# Designing an antibody against a YolD-like protein

A glycine, the one amino acid without a side chain, sat on a helix at the binding site, a turn along from a pair of tryptophans. The target was a YolD-like family protein from Shouchella, possibly a single domain of it, and the binder was an antibody Fv. All structures and outcomes here are model predictions, untested by experiment.

Target: GELDDDRWWKIGEIIMDALNHTLVVRLTYWQDGYYIDKDCHIYKVDELNKRIRIEYGPSDDSKREWIDTRVIYDVQLV

Starting Fv: VH: QVQLQQSGAELVRAGSSVKMSCKASGYSFKKNRMNWVKQRPGQGLEWIGYIKTYNLITSYNEKFKGKTTLTVDRSSSTAYMQLRSLTSEDAAVYFCARTDNPKNYQFVFVMDSWGQGTTLTVSS VL: DIQMTQTTSSLSASLGDRVTISCRASQDIDYNLNWYQQKPDGTVKLLIYYASSLESGVPSRFSGSGSGTDYSLTISNLEHEDIATYFCQQSFGVTWTFGGGTKLEIK

HC and LC mark the antibody's heavy and light chains, each numbered sequentially. At the start, HC F107 in CDR-H3 lay among target W8, G12, I15, M16, V45, I52 and T69. HC R33 and HC K52 formed salt bridges with target E13 and D17, while LC Y50 rested against the target loop at E47 and L48. Each variant was built from, and compared with, the best design so far: the incumbent.

1. Y to K at HC position 50 had an unfavorable predicted effect on binding. This CDR-H2 tyrosine had only grazed target D17, and the lysine variant could not be placed reliably. A positive charge near an acid was evidently not enough.

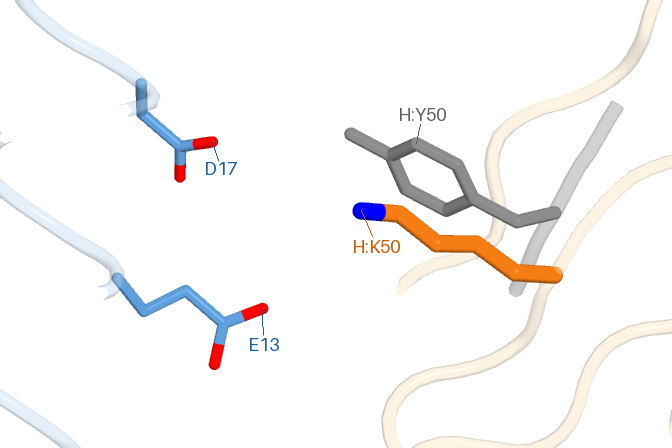
Y to K at HC 50 near target E13 and D17, with the old side chain gray, the new one orange and target residues blue. These views use one predicted model apiece and draw its polar contacts as dashes; the discussion ignores those that don't recur across predictions.

2. With K to E at HC position 52 and F to E at HC position 109, the modelled binder held the target far less firmly. HC K52 had paired with target E13 and D17, and HC F109 had lain against target E13 and M16. No dependable pose remained. Repulsion from the acidic helix is a plausible cause, though the mutations cannot be judged separately.

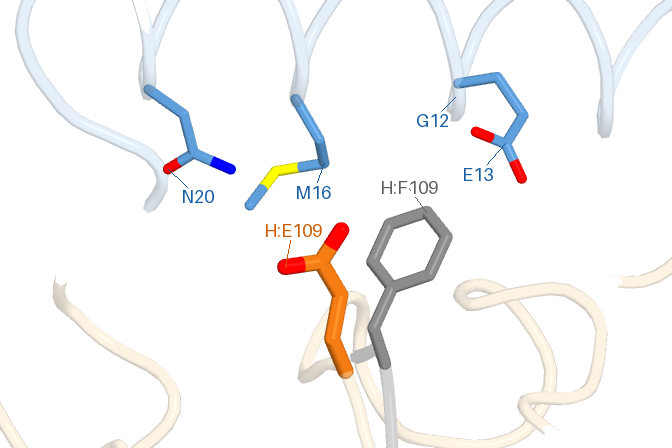
F to E at HC 109, laid onto the earlier design's pose, with target G12, E13, M16 and N20.

3. The variant with D to N at HC position 100 and Q to L at HC position 106 was predicted to bind better, and became the incumbent. HC 100 made no lasting contact in either form. Glutamine at HC 106 had leaned on target E47, whereas leucine settled against target W8, G12 and T69 and made a backbone hydrogen bond to E47. HC N104 also gained a backbone hydrogen bond to target K50. Leucine plausibly filled the space over the glycine, but the credit belongs to the pair.

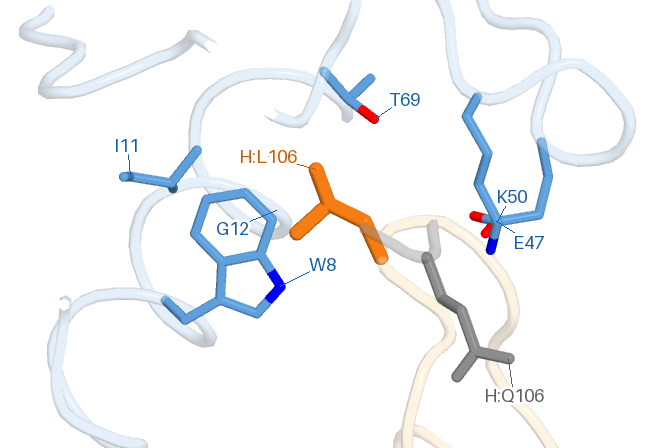
Q to L at HC 106, with target W8, I11, G12, E47, K50 and T69.

4. In silico, F to T at HC position 107 with Y to V at LC position 50 lowered affinity. Threonine kept target I15, M16 and V45 and added a hydrogen bond to E47, but lost G12, I52 and T69. The LC valine gave up tyrosine's contact with target E47 and its hydrogen bond to the L48 backbone. Either loss of an aromatic ring could have mattered.

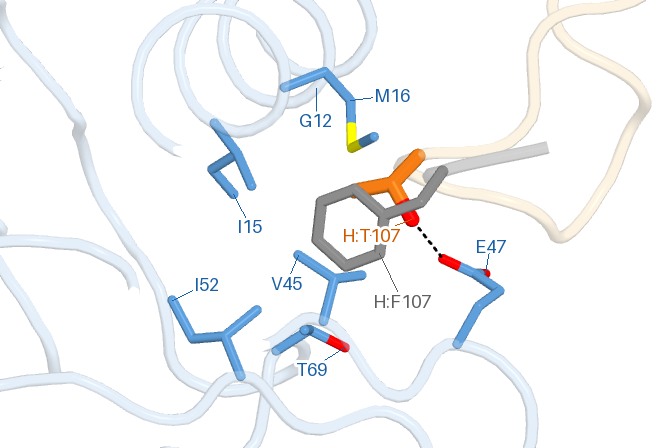
F to T at HC 107, with target G12, I15, M16, V45, E47, I52 and T69.

5. V to I at LC position 94 had essentially no predicted effect on binding. Valine in CDR-L3 touched target N20, and isoleucine reached H21 as well. Extra hydrocarbon against these polar residues apparently offered little.

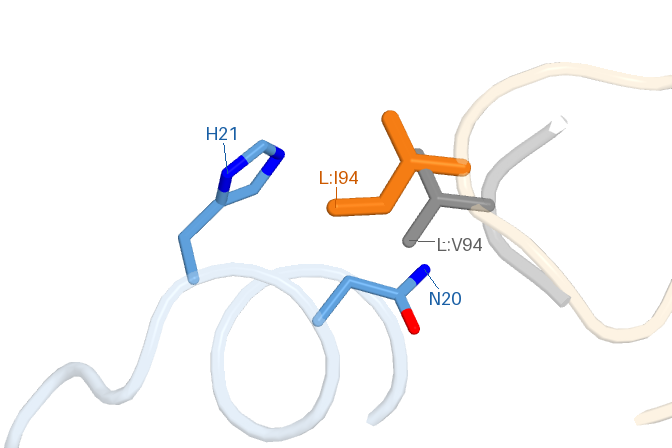
V to I at LC 94, beside target N20 and H21.

6. With Y to S at HC position 105, the modelled binder held on about as firmly. Tyrosine had rested on target E47, while serine merely brushed E47 and K50. The ring seemed dispensable, and the incumbent stayed.

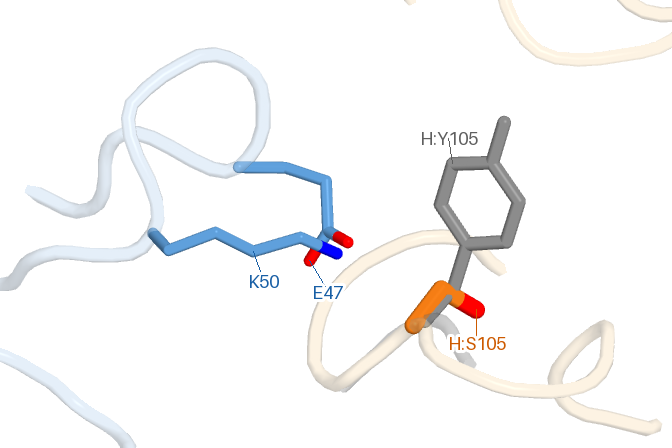
Y to S at HC 105, beside target E47 and K50.

7. The variant with R to S at HC position 33 bound better in the model and took over as incumbent. Arginine's salt bridge to target E13 vanished, and serine made no stable contact. In CDR-H2, however, HC K52 now packed against target D17, HC N55 hydrogen-bonded to it, and HC Y54 reached target K10. Removing a bulky, charged side chain may have let its neighbors settle.

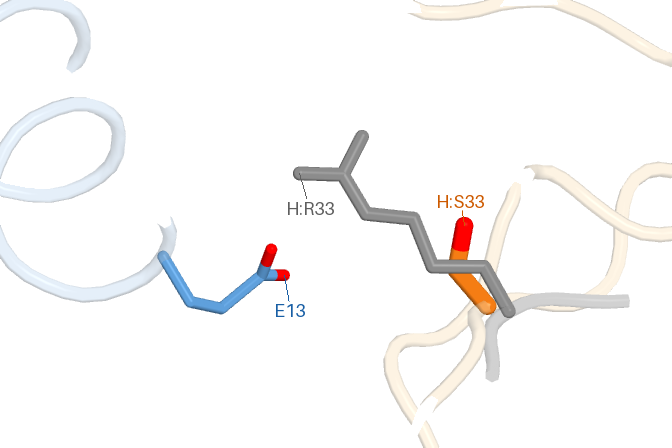
R to S at HC 33, near target E13.

8. In silico, V to I at LC position 94, now on the new incumbent, left affinity about the same. This time isoleucine touched only target N20, just as valine did.

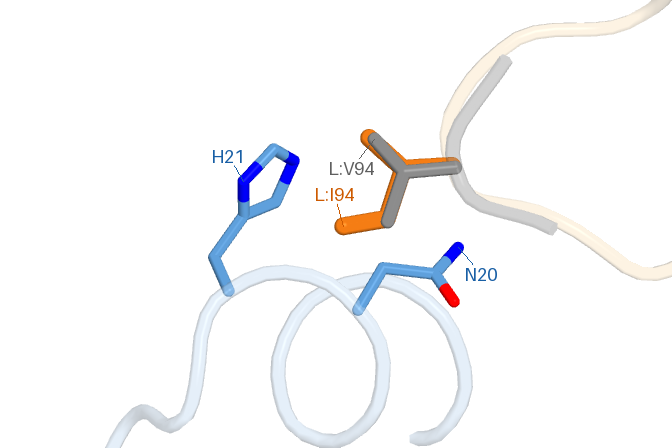
V to I at LC 94 in the HC S33 background, beside target N20 and H21.

9. L to K at HC position 106 with Y to I at LC position 50 had a strongly unfavorable predicted effect. Leucine had covered target W8, G12 and T69, and the LC tyrosine had touched E47. The variant found no reliable pose. A charge may have suited leucine's niche poorly, but the LC mutation could also have contributed.

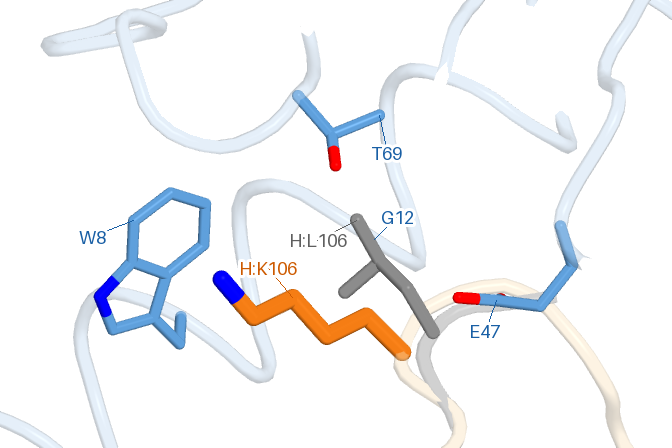
L to K at HC 106, with target W8, G12, E47 and T69.

10. With F to N at HC position 107, the modelled grip was far weaker. Phenylalanine had nestled among target I15, M16, V45, I52 and T69, and the asparagine variant could not be placed with confidence. A small polar amide was probably a poor match for this largely hydrophobic pocket.

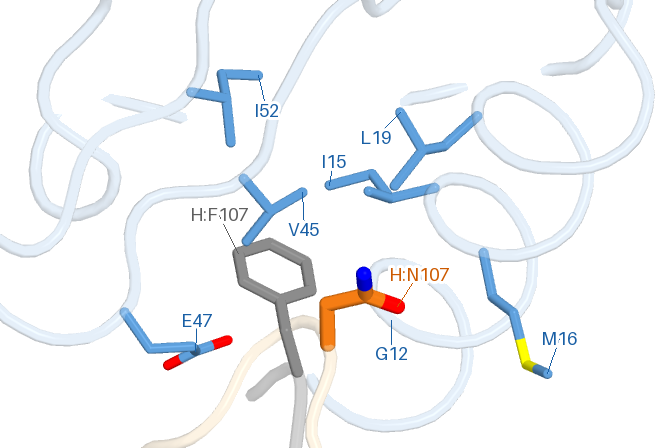
F to N at HC 107, with target G12, I15, M16, L19, V45, E47 and I52.

11. The variant with F to V at HC position 107 was predicted to bind far worse. Valine retained target I15, V45 and the backbone hydrogen bond to E47, but fell short of M16, I52 and T69. The pose shifted, and HC N55 lost its hydrogen bond to target D17. The pocket seemed to need bulk as well as hydrophobicity.

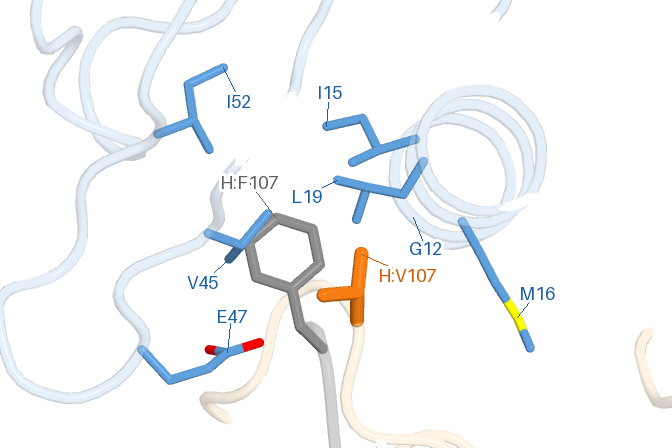
F to V at HC 107, with target G12, I15, M16, L19, V45, E47 and I52.

12. In silico, Y to F at HC position 105 lowered affinity. Either ring lay against target E47, though contacts elsewhere were reshuffled and HC N55 let go of target D17. Since serine had been tolerated, a hydroxyl or general polarity may help here, but the local contacts did not explain the result.

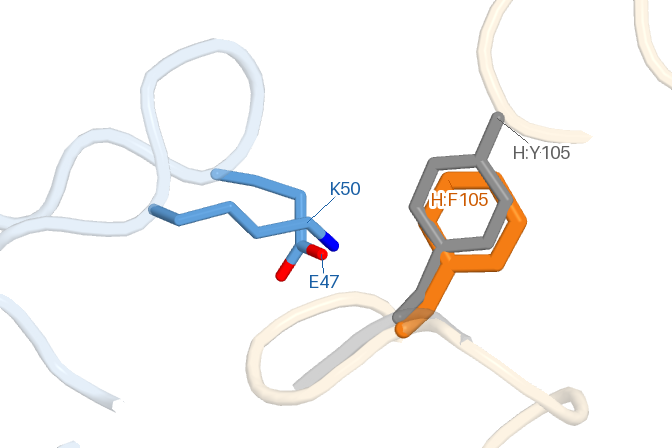
Y to F at HC 105, beside target E47 and K50.

13. L to V at HC position 106 had a strongly unfavorable computed effect on binding. Leucine's fit against target W8, G12 and T69 gave way to an uncertain pose. Valine is shorter and branches nearer the backbone, so shape probably mattered alongside hydrophobicity.

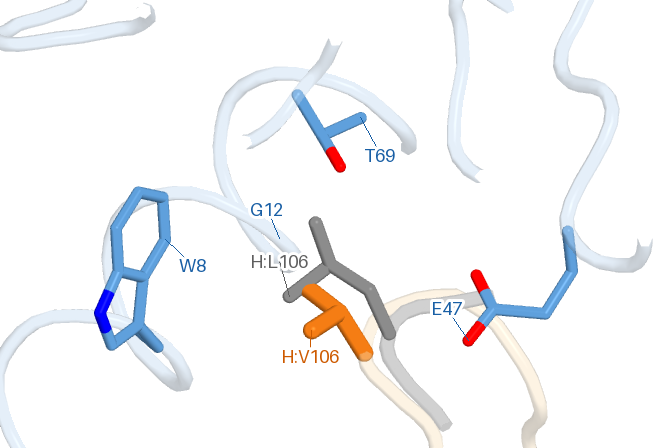
L to V at HC 106, with target W8, G12, E47 and T69.

14. With Y to Q at HC position 50 and L to Q at HC position 106, the modelled binder held on far less firmly. HC 50 made no lasting contact before or after. Glutamine at HC 106 formed a backbone hydrogen bond to target W8, but lost leucine's packing and its bond to E47. That loss is the more visible suspect, although the pairing prevents a firm verdict.

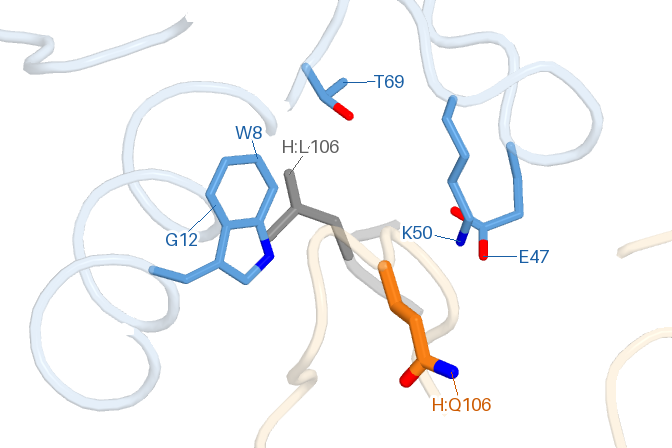
L to Q at HC 106, with target W8, G12, E47, K50 and T69.

15. The variant with Y to F at HC position 54 was predicted to bind about the same. The ring stayed on target W9 and traded K10 for E13, suggesting that the hydroxyl added little in this background. The incumbent kept its tyrosine.

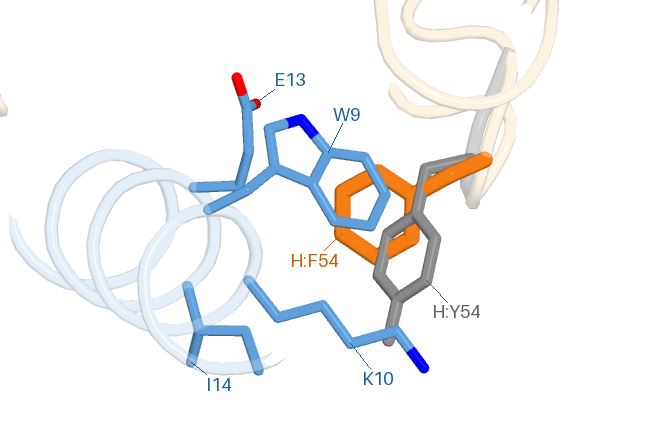
Y to F at HC 54, with target W9, K10, E13 and I14.

16. In silico, N to I at HC position 32 raised affinity, giving a new incumbent. Asparagine in CDR-H1 had barely reached target W9, whereas isoleucine packed against W9 and E13. HC Y54 gained a hydrogen bond to target D17, while HC K31 lost its salt bridge to target D6 and its backbone hydrogen bond to W9. Covering the tryptophan with a nonpolar side chain plausibly outweighed those losses.

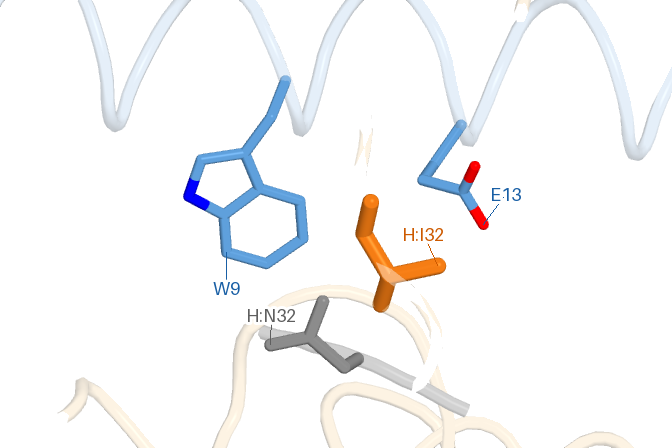
N to I at HC 32, beside target W9 and E13.

17. L to N at HC position 106 had a strongly unfavorable predicted effect. Leucine had still been lodged against target W8, G12 and T69, and no trustworthy pose emerged without it. Asparagine has a similar outline but is polar, suggesting that shape alone was insufficient.

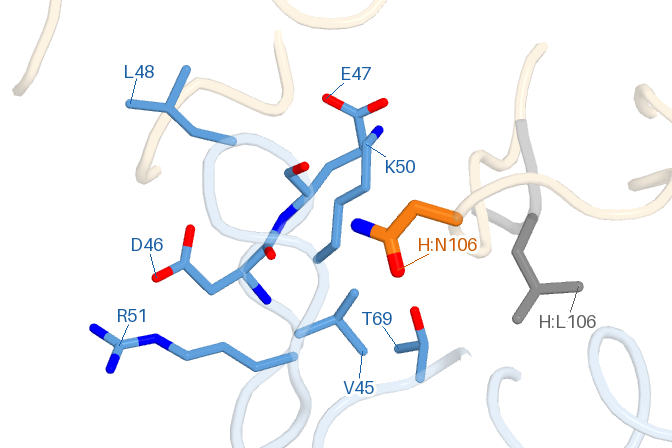
L to N at HC 106, with target V45, D46, E47, L48, K50, R51 and T69.

18. With K to R at HC position 52, the modelled binder held the target about as firmly. Arginine preserved the salt bridges to target E13 and D17. HC S33 and HC Y50 gained hydrogen bonds to E13 and D17 respectively, but HC I32 slipped off target W9 and E13. The changes may have cancelled out, and lysine stayed.

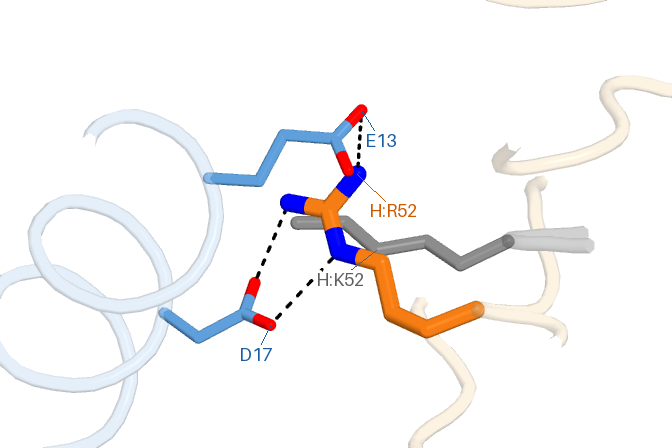
K to R at HC 52, beside target E13 and D17.

The best design was variant 16, which carried four HC mutations: N to I at position 32, R to S at 33, D to N at 100 and Q to L at 106. It was predicted to bind far better than the starting Fv, with a confidently modelled interface.

Final Fv: VH: QVQLQQSGAELVRAGSSVKMSCKASGYSFKKISMNWVKQRPGQGLEWIGYIKTYNLITSYNEKFKGKTTLTVDRSSSTAYMQLRSLTSEDAAVYFCARTNNPKNYLFVFVMDSWGQGTTLTVSS VL: DIQMTQTTSSLSASLGDRVTISCRASQDIDYNLNWYQQKPDGTVKLLIYYASSLESGVPSRFSGSGSGTDYSLTISNLEHEDIATYFCQQSFGVTWTFGGGTKLEIK

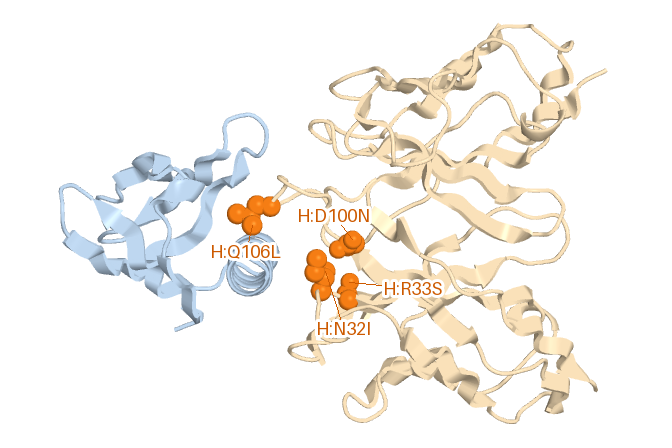
The whole final complex, with the target pale blue, the binder pale orange and side chains that differ from the start as orange spheres.

For this target, the predictions favored a hydrophobic CDR-H3 tip: leucine at HC 106 over target W8, G12 and T69, and phenylalanine at HC 107 in the pocket around target I15, M16, V45 and I52. Both also made backbone hydrogen bonds to target E47. Smaller or more polar replacements fared poorly and look best avoided.

Along the helix, the models favored isoleucine at HC 32 and an aromatic ring at HC 54 against target W9, lysine or arginine at HC 52 facing target E13 and D17, and serine over arginine at HC 33. HC F109 and LC Y50 remained in contact, though neither was tested alone. LC 94 accepted valine or isoleucine, and HC 105 accepted tyrosine or serine. The predictions argued against phenylalanine at HC 105, lysine at HC 50, and a pair of glutamates at HC 52 and 109 facing the acidic helix.